The starting design is an antibody Fv modelled against a thioesterase domain-containing protein from Myxococcia.

Target: MDATIMSLMRPDIRLAEGGRSELRFEARPEFTIPGGSVQGGIVAVWLDMAMAVAGEGSFSTADLQLQILRPVREGPFDALGSIVREGRRIVFAEAELRAPDGTVLARGRQTAVPVAQTPAP

Starting design: VH: QVQLQQPGAELVKPGASVKMSCKASGYTLLQSVFTWVKQRPGQGLEWIGDIYLSDGGTNYNEKFKSKATLTVDTSSSTAYMQLRSLTSEDSAVYYCARHPANVPWFNYYKVYWGQGTSVTVSS VL: DIVLTQSPVSLAVSLGQRATISCRASESVYSGGIDNLYWYQQKPGQAPKLLIYRASNLESGIPARFSGSGSRTDFTLTIHPVEADDVATYYCQQKDDYTATFGGGTKLEIK

A model of the two together, with the target as the first chain:
């Protein structure tokens, strides 16, 4: 994830520790389709960002799955990321997008690989 | 909230060794780096070395290579530093800190600090 | 070995004014596409607190009146407006994958 995507999406990072994250997003007009719902690909970006923040950027996505359970409208939205399991060669992470009343609007999960580590001296 | 727990104080004799701990509360990402920093009374900060939680790989400040040994227990997210052959010059506060993996393109960076262990070497 | 030289060693600034702290590196701290320069605040009896990472990025939870600028060898921490809570010693740090070095520190007081 680079500075351009962060500046474009402008998440409000409310929690990022212990393999968990909480990001807040607004329903911006440029992210919506006719009818006012946030476009599904944008929801995927938000959930992927929540998982990336939960891992502090230490892994690269290999597989990303998204389920949109309800229309994503109005906002604000909370994206809650978690590291499910972290191994030396593989990482599993998940995220949920929630409405203000706590209703789960979407779920994401991914399988990822750790980024290259610092060489030993 | 992640916290790094360090013992508050150690009183030791010249020539002895001391081993101090730095325990992260809660889950800590495997790609975390623990760093150790020395501060003598009224003086600045000195980097001692880094250790990687995942594999125990280390980098030392040359000044401290013969003085300090860094180890980790990955399963408990605990870093250790042993200081050997103590002299009055080793009397200081020793901080540990946890840095995230170095991912230059990732624009979120959070460092957690312990409150330090005060080591007093008395003759 | 990279040596970081901070200036001034101490300064006194009136409330509401600007404080400017300089950090000069003996060789470039640019590697991996970033400037590996960090700014810390330390109050007596407390651990250091990260203010700025990678030269110019404000750490979460740090007031926007703190800012960092510069590149390669010449870096500046700016505090504007200065508040009473800013009385502390400020350190720059170079940190890459292999080594780290702290500057000597700059003590900020209220005039």
């Amino acid at each position: 994830m680079d500075a351009t995507i962060m500046s474009l999406m402008r998440p409000d990072i409310r929690l990022a520790e212990g393999g968990r994250s909480e990001l807040r997003f607004e329903a911006r007009p440029e992210f919506t389709i006719p009818g006012g719902s946030v476009q599904g690909g944008i929801v995927a970006v938000w959930l992927d960002m929540a998982m990336a923040v939960a891992g502090e950027g230490s892994f690269s996505t290999a597989d990303l799955q998204l389920q949109i359970l309800r229309p994503v409208r109005e906002g604000p939205f909370d994206a809650l990321g978690s590291i499910v399991r972290e191994g030396r060669r593989i990482v599993f992470a998940e995220a949920e997008l929630r409405a203000p009343d706590g209703t789960v609007l979407a779920r994401g999960r991914q399988t990822a690989v750790p980024v290259a580590q610092t060489p030993a001296p | 909230q992640v916290q790094l727990q360090q013992p508050g104080a150690e009183l030791v004799k010249p020539g002895a060794s001391v081993k101090m701990s730095c325990k992260a509360s809660g889950y800590t990402l495997l790609q975390s780096v623990f760093t150790w920093v020395k501060q003598r009374p009224g003086q600045g900060l000195e980097w001692i070395g880094d250790i990687y939680l995942s594999d125990g790989g280390t980098n030392y400040n040359e000044k401290f290579k013969s003085k300090a040994t860094l180890t980790v227990d990955t399963s408990s997210s605990t870093a250790y530093m042993q200081l050997r052959s103590l002299t009055s010059e080793d009397s200081a506060v020793y901080y540990c800190a946890r840095h995230p993996a170095n991912v230059p393109w990732f624009n979120y960076y959070k460092v957690y600090w312990g409150q330090g262990t005060s080591v007093t070497v008395s003759s | 070995d990279i040596v970081l030289t901070q200036s001034p060693v101490s300064l006194a600034v009136s409330l509401g004014q600007r404080a400017t702290i300089s950090c000069r590196a003996s060789e470039s701290v640019y590697s991996g596409g970033i400037d590996n320069l960090y700014w810390y605040q330390q109050k007596p009896g407390q651990a250091p607190k990260l203010l700025i990472y990678r030269a110019s990025n404000l750490e979460s939870g740090i007031p926007a009146r703190f800012s960092g600028s510069g590149s390669r060898t010449d870096f500046t921490l700016t505090i504007h407006p200065v508040e009473a809570d800013d009385v502390a010693t400020y350190y720059c740090q170079q940190k890459d994958d292999y080594t780290a070095t702290f500057g000597g520190g700059t003590k900020l007081e209220i005039k």

Numbering is sequential along each chain. The heavy chain makes most contacts: CDR-H1 lies against target E86 and the stretch from G55 to S58, while CDR-H3 reaches I13, A16, A52, V53, E56 and G57. Light-chain Y98 meets target P119. All structures and binding outcomes here are computed, and none has been checked by experiment. Each mutant is compared with the template, the best design so far.

## Mutant 1

Problem: What follows from heavy-chain Y to E at position 52, D to E at 55, V to R at 103 and Y to H at 112?

Solution: Predicted affinity decreases. Heavy-chain E55 gains a salt bridge to target R88, and R103 hydrogen-bonds to the target V115 backbone, but H112 loses the tyrosine's bond to target A16. No single substitution can be blamed.

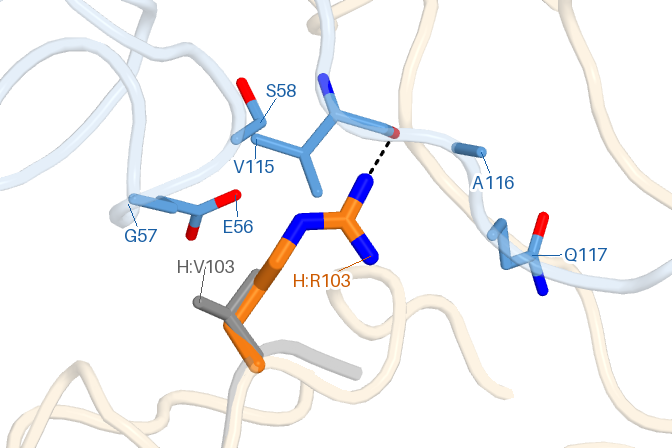
Heavy-chain V to R at position 103 near target G57 and V115, with the old side chain gray, the new orange and the target blue. These views use one predicted model apiece and draw its polar contacts as dashes; the text counts only contacts that most of the models share.

## Mutant 2

Problem: Does light-chain E to A at position 59, in CDR-L2, matter?

Solution: Predicted affinity is essentially unchanged, and the template stays. Neither side chain makes lasting contact with the target.

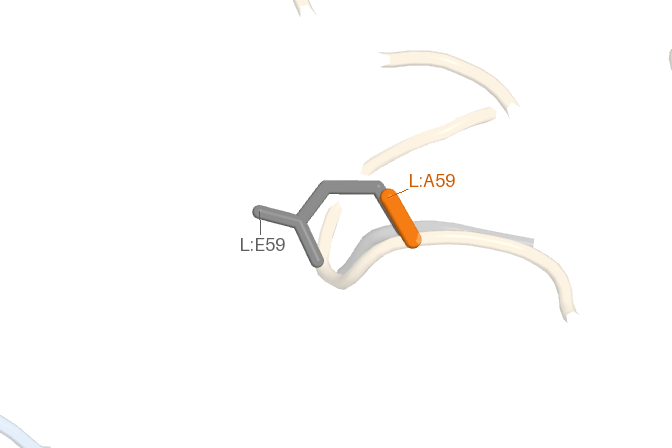
Light-chain E to A at position 59, with no target residue near enough to draw.

## Mutant 3

Problem: How does heavy-chain Y to W at position 112, in CDR-H3, fare?

Solution: It underperforms in silico. Tyrosine hydrogen-bonds to the target A16 backbone, whereas tryptophan rests against target E17. The missing hydroxyl may explain the loss.

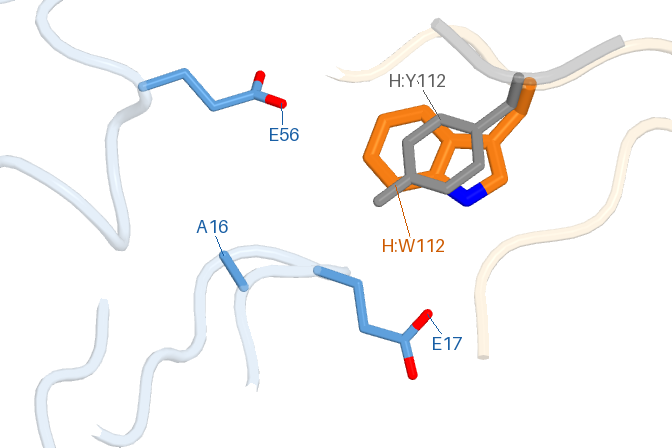
Heavy-chain Y to W at position 112 beside target A16 and E17.

## Mutant 4

Problem: What about heavy-chain F to H at position 106, in CDR-H3?

Solution: Predicted affinity decreases. Phenylalanine covers target A52, V53, E56 and G57. Histidine bonds to the G57 backbone but leaves A52, and heavy-chain P100 and V103 lose their contacts. Despite gains elsewhere, this largely nonpolar patch seems to prefer a hydrophobic partner.

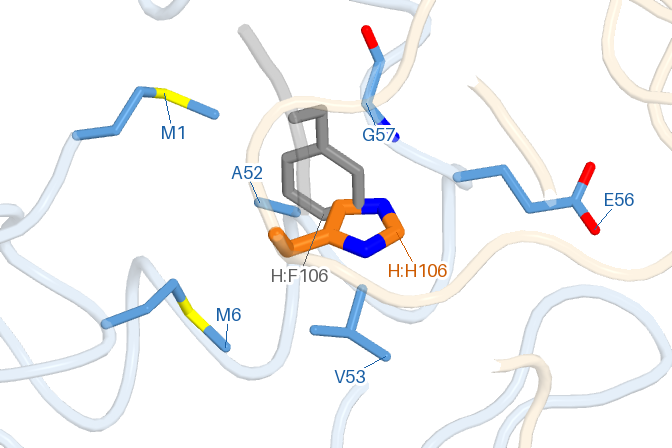
Heavy-chain F to H at position 106 near target A52, V53 and G57.

## Mutant 5

Problem: What happens with heavy-chain L to R at position 30, F to M at 106 and Y to L at 108, plus light-chain Y to R at 98?

Solution: The mutant roughly ties in silico and is not adopted. Heavy-chain M106 keeps target A52 and V53, and R30 retains the backbone bond to target E86. The pose shifts, and new contacts with target Q117 and T118 may offset those lost by heavy-chain P100 and V103.

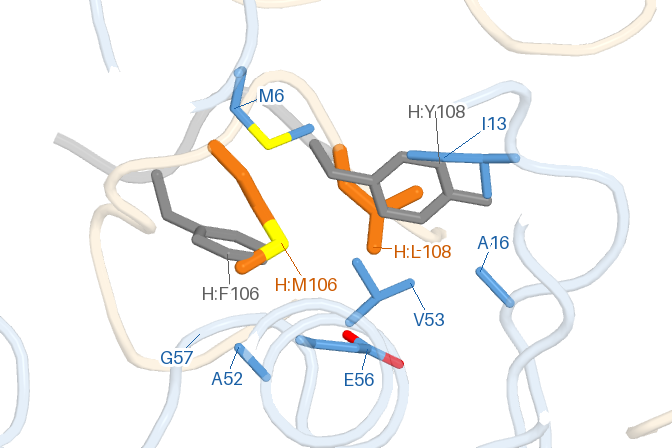
Heavy-chain F to M at position 106 and Y to L at 108 near target A16, A52 and V53.

## Mutant 6

Problem: How does the template respond to heavy-chain R to K at position 98, F to N at 106 and N to H at 107, with light-chain Y to E at 98?

Solution: Predicted affinity decreases sharply. The mutant cannot be placed reliably on the target, so its contacts are unknown. Disturbing both the heavy-chain R98 salt bridge to target E56 and the hydrophobic F106 contact is a plausible cause.

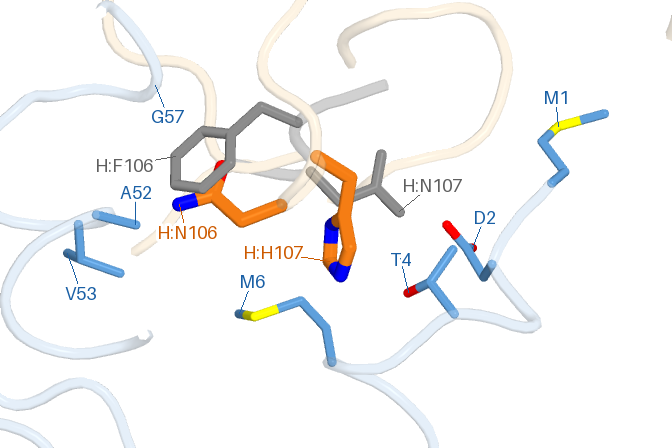
Heavy-chain F to N at position 106 and N to H at 107 near target M6 and V53.

## Mutant 7

Problem: What does heavy-chain V to F at position 103, in CDR-H3, do?

Solution: It underperforms in silico. Valine sits against target G57, and phenylalanine adds target S58 and V115. These broader contacts do not explain the decline.

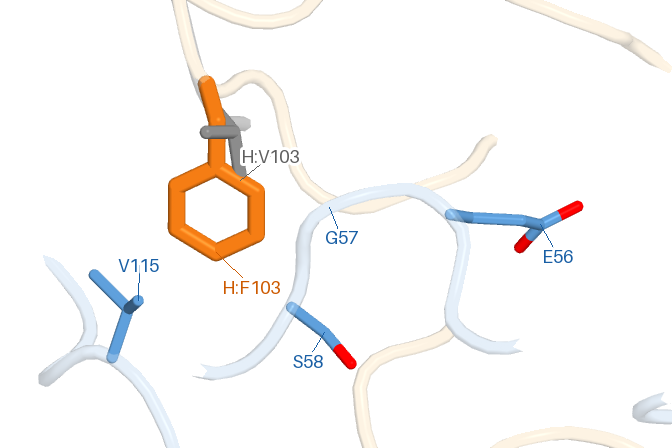
Heavy-chain V to F at position 103 near target G57, S58 and V115.

## Mutant 8

Problem: What comes of heavy-chain L to Q at position 29, in CDR-H1?

Solution: Predicted affinity decreases. Leucine spans target G55, E56 and E86, while glutamine keeps only E56. Leucine's branched, nonpolar end probably fills this space better.

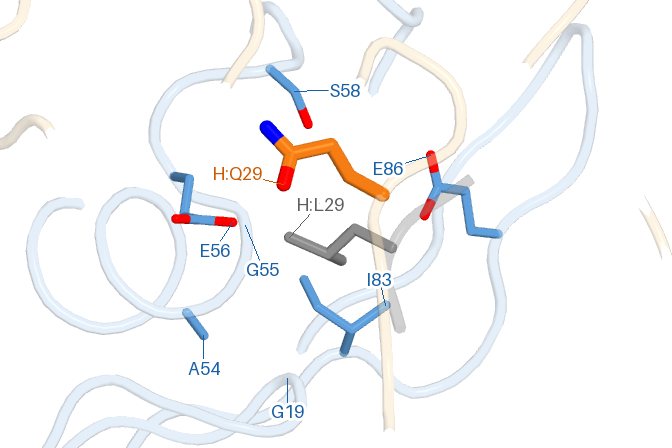
Heavy-chain L to Q at position 29 among target G55, E56 and E86.

## Mutant 9

Problem: What results from heavy-chain Y to D at position 27, Q to H at 31, Y to S at 52 and D to Y at 55?

Solution: The mutant underperforms badly in silico. Heavy-chain D27 loses the hydrogen bond to target E86 and may repel that acid. Heavy-chain H31 trades the target S58 backbone for that of G87, and Y55 bonds to target R88. The individual effects cannot be separated.

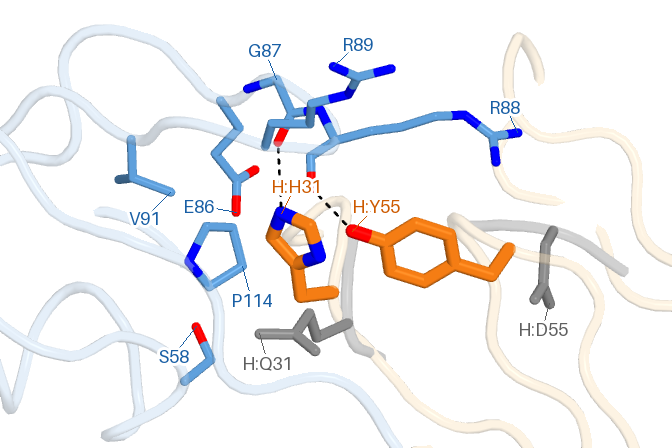
Heavy-chain Q to H at position 31 and D to Y at 55 near target S58, G87 and R88.

## Mutant 10

Problem: And heavy-chain Y to H at position 27, in CDR-H1?

Solution: Predicted affinity decreases. Histidine bonds to the target G18 backbone but gives up target G19 and E86. Like aspartate, it is probably too short to reach E86.

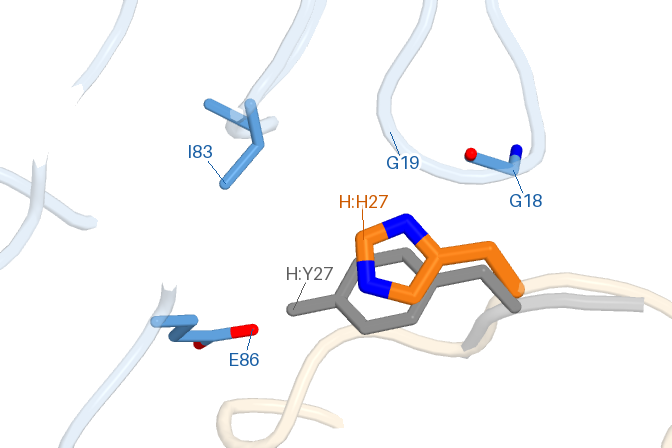
Heavy-chain Y to H at position 27 near target G18, G19 and E86.

## Mutant 11

Problem: What is the effect of heavy-chain D to E at position 55, T to S at 58, W to F at 105 and Y to F at 112?

Solution: This combination underperforms in silico. Heavy-chain E55 again pairs with target R88, but F105 loses tryptophan's faint contacts and F112 cannot bond to target A16. Every replacement of Y112 so far loses that bond, though only tryptophan is tested alone.

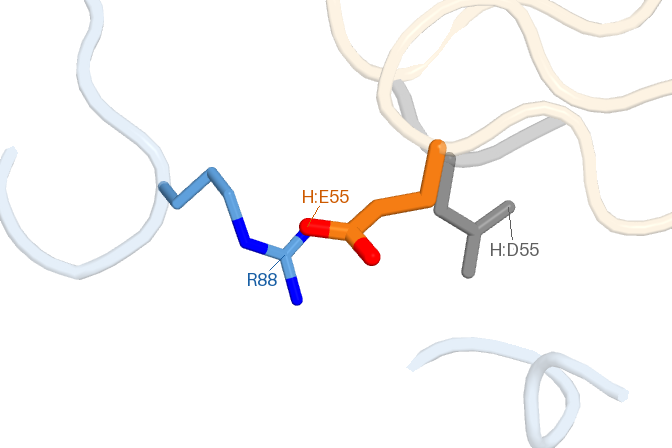
Heavy-chain D to E at position 55 beside target R88.

## Mutant 12

Problem: How does heavy-chain V to S at position 103 compare?

Solution: Predicted affinity decreases. Serine only grazes target G57. Since the larger phenylalanine also loses, valine's compact nonpolar shape may suit this spot.

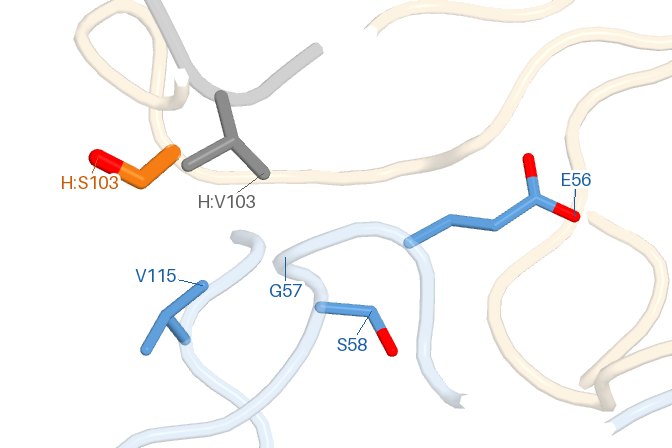
Heavy-chain V to S at position 103 near target G57.

## Mutant 13

Problem: What changes with heavy-chain L to G at position 30, in CDR-H1?

Solution: The mutant underperforms in silico. The backbone bond to target E86 survives, but leucine's contacts with E86 and G87 vanish. Arginine, tolerated in mutant 5, also lies against E86, suggesting that side-chain bulk helps here.

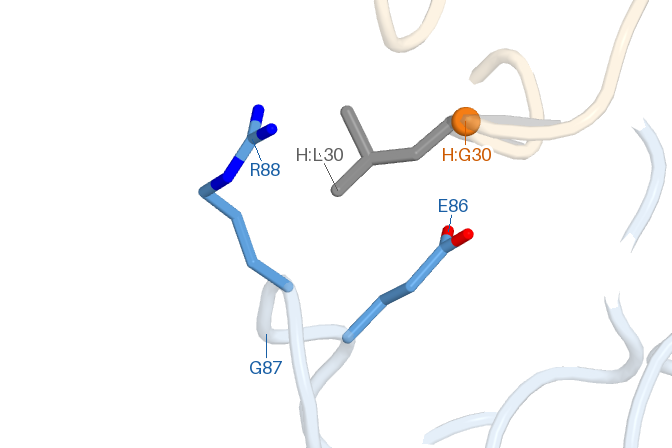
Heavy-chain L to G at position 30 near target E86 and G87.

## Mutant 14

Problem: What follows from heavy-chain L to V at position 29, V to S at 103 and Y to R at 108, with light-chain Y to I at 98?

Solution: Predicted affinity decreases steeply. Heavy-chain V29 loses target E56 and E86, heavy-chain R108 loses target A16, and light-chain I98 leaves target P119. These losses probably add to the cost of heavy-chain S103, already unfavorable alone.

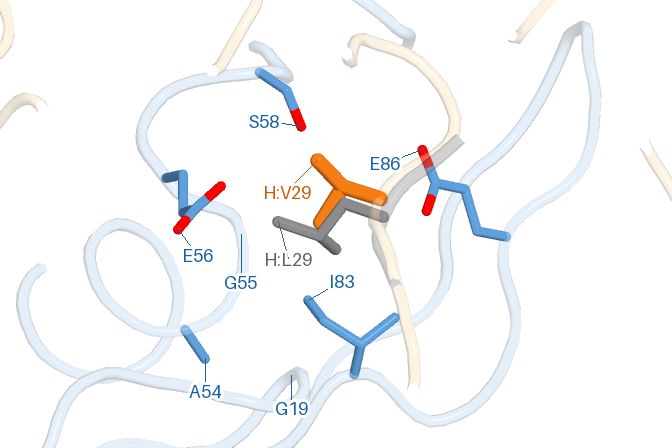
Heavy-chain L to V at position 29 near target G55, E56 and E86.

## Mutant 15

Problem: What happens with heavy-chain Y to R at position 52, T to S at 58 and Y to W at 108, plus light-chain G to S at 32?

Solution: The mutant outperforms in silico and becomes the template, carrying all four substitutions forward. Heavy-chain W108 keeps target I13 and A16, R52 and S58 brush the target's C-terminal tail, and light-chain S32 stays clear. Heavy-chain N59 now meets target P121, and light-chain D97 bonds to target T118. A better hold on the tail may be responsible, but no substitution is isolated.

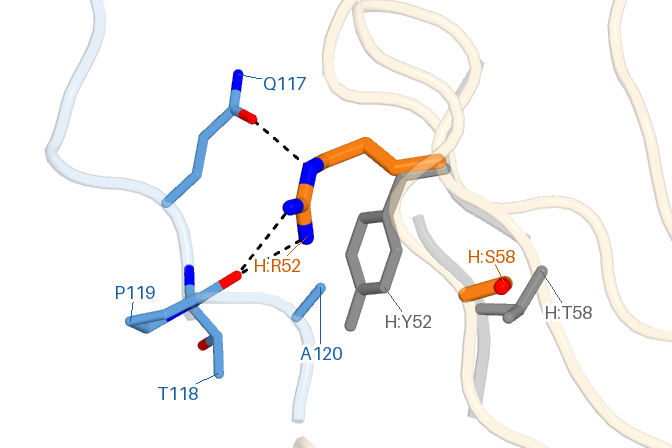
Heavy-chain Y to R at position 52 and T to S at 58 near target Q117 to A120.

## Mutant 16

Problem: What does heavy-chain G to W at position 57, in CDR-H2, do?

Solution: Predicted affinity increases, and the substitution is kept. Glycine hardly reaches target A120, whereas tryptophan lies against target T118, A120 and P121. Its broad ring suits their nonpolar surfaces, apparently outweighing the loss of the heavy-chain N59 contact with P121.

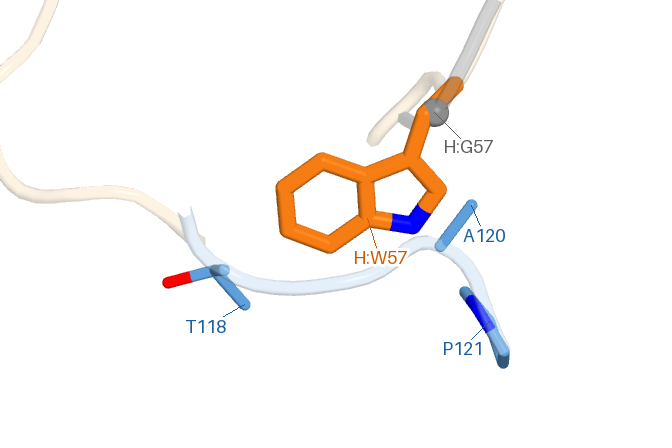
Heavy-chain G to W at position 57 against target T118, A120 and P121.

## What the target wants

Mutant 16 is the best design overall and outperforms the start in silico, with a confidently modelled interface.

Final design: VH: QVQLQQPGAELVKPGASVKMSCKASGYTLLQSVFTWVKQRPGQGLEWIGDIRLSDGWSNYNEKFKSKATLTVDTSSSTAYMQLRSLTSEDSAVYYCARHPANVPWFNWYKVYWGQGTSVTVSS VL: DIVLTQSPVSLAVSLGQRATISCRASESVYSSGIDNLYWYQQKPGQAPKLLIYRASNLESGIPARFSGSGSRTDFTLTIHPVEADDVATYYCQQKDDYTATFGGGTKLEIK

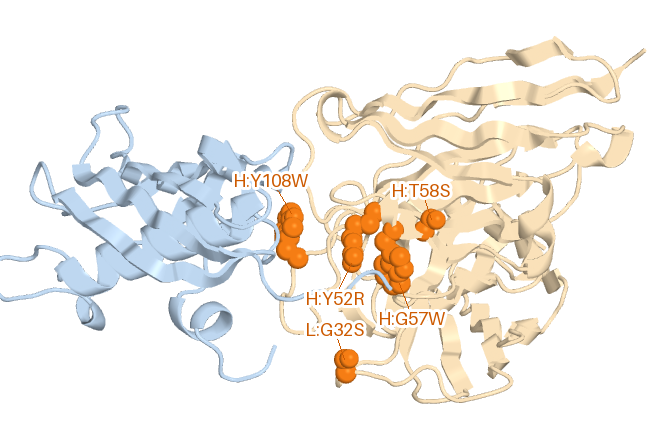
The final complex, with the target pale blue, the binder pale orange and side chains that differ from the start as orange spheres.

The predictions favor heavy-chain Y27 reaching target E86, leucine at 29, a substantial side chain at 30, and R98 paired with target E56. They also favor compact V103 against target G57, a hydrophobic residue at heavy-chain 106 over target A52 and V53, and an aromatic at heavy-chain 108 against target I13 and A16. Heavy-chain Y112 fares better than its replacements, although its bond to A16 is not evident in the final model.

The clearest gain comes from heavy-chain W57 on the target's tail, where heavy-chain R52 and light-chain D97 both bond to T118 in the final model. The predictions argue against shrinking the CDR-H1 contacts, placing polar residues at heavy-chain 29, 103 or 106, or assuming that an extra contact or salt bridge will pay for what is lost elsewhere.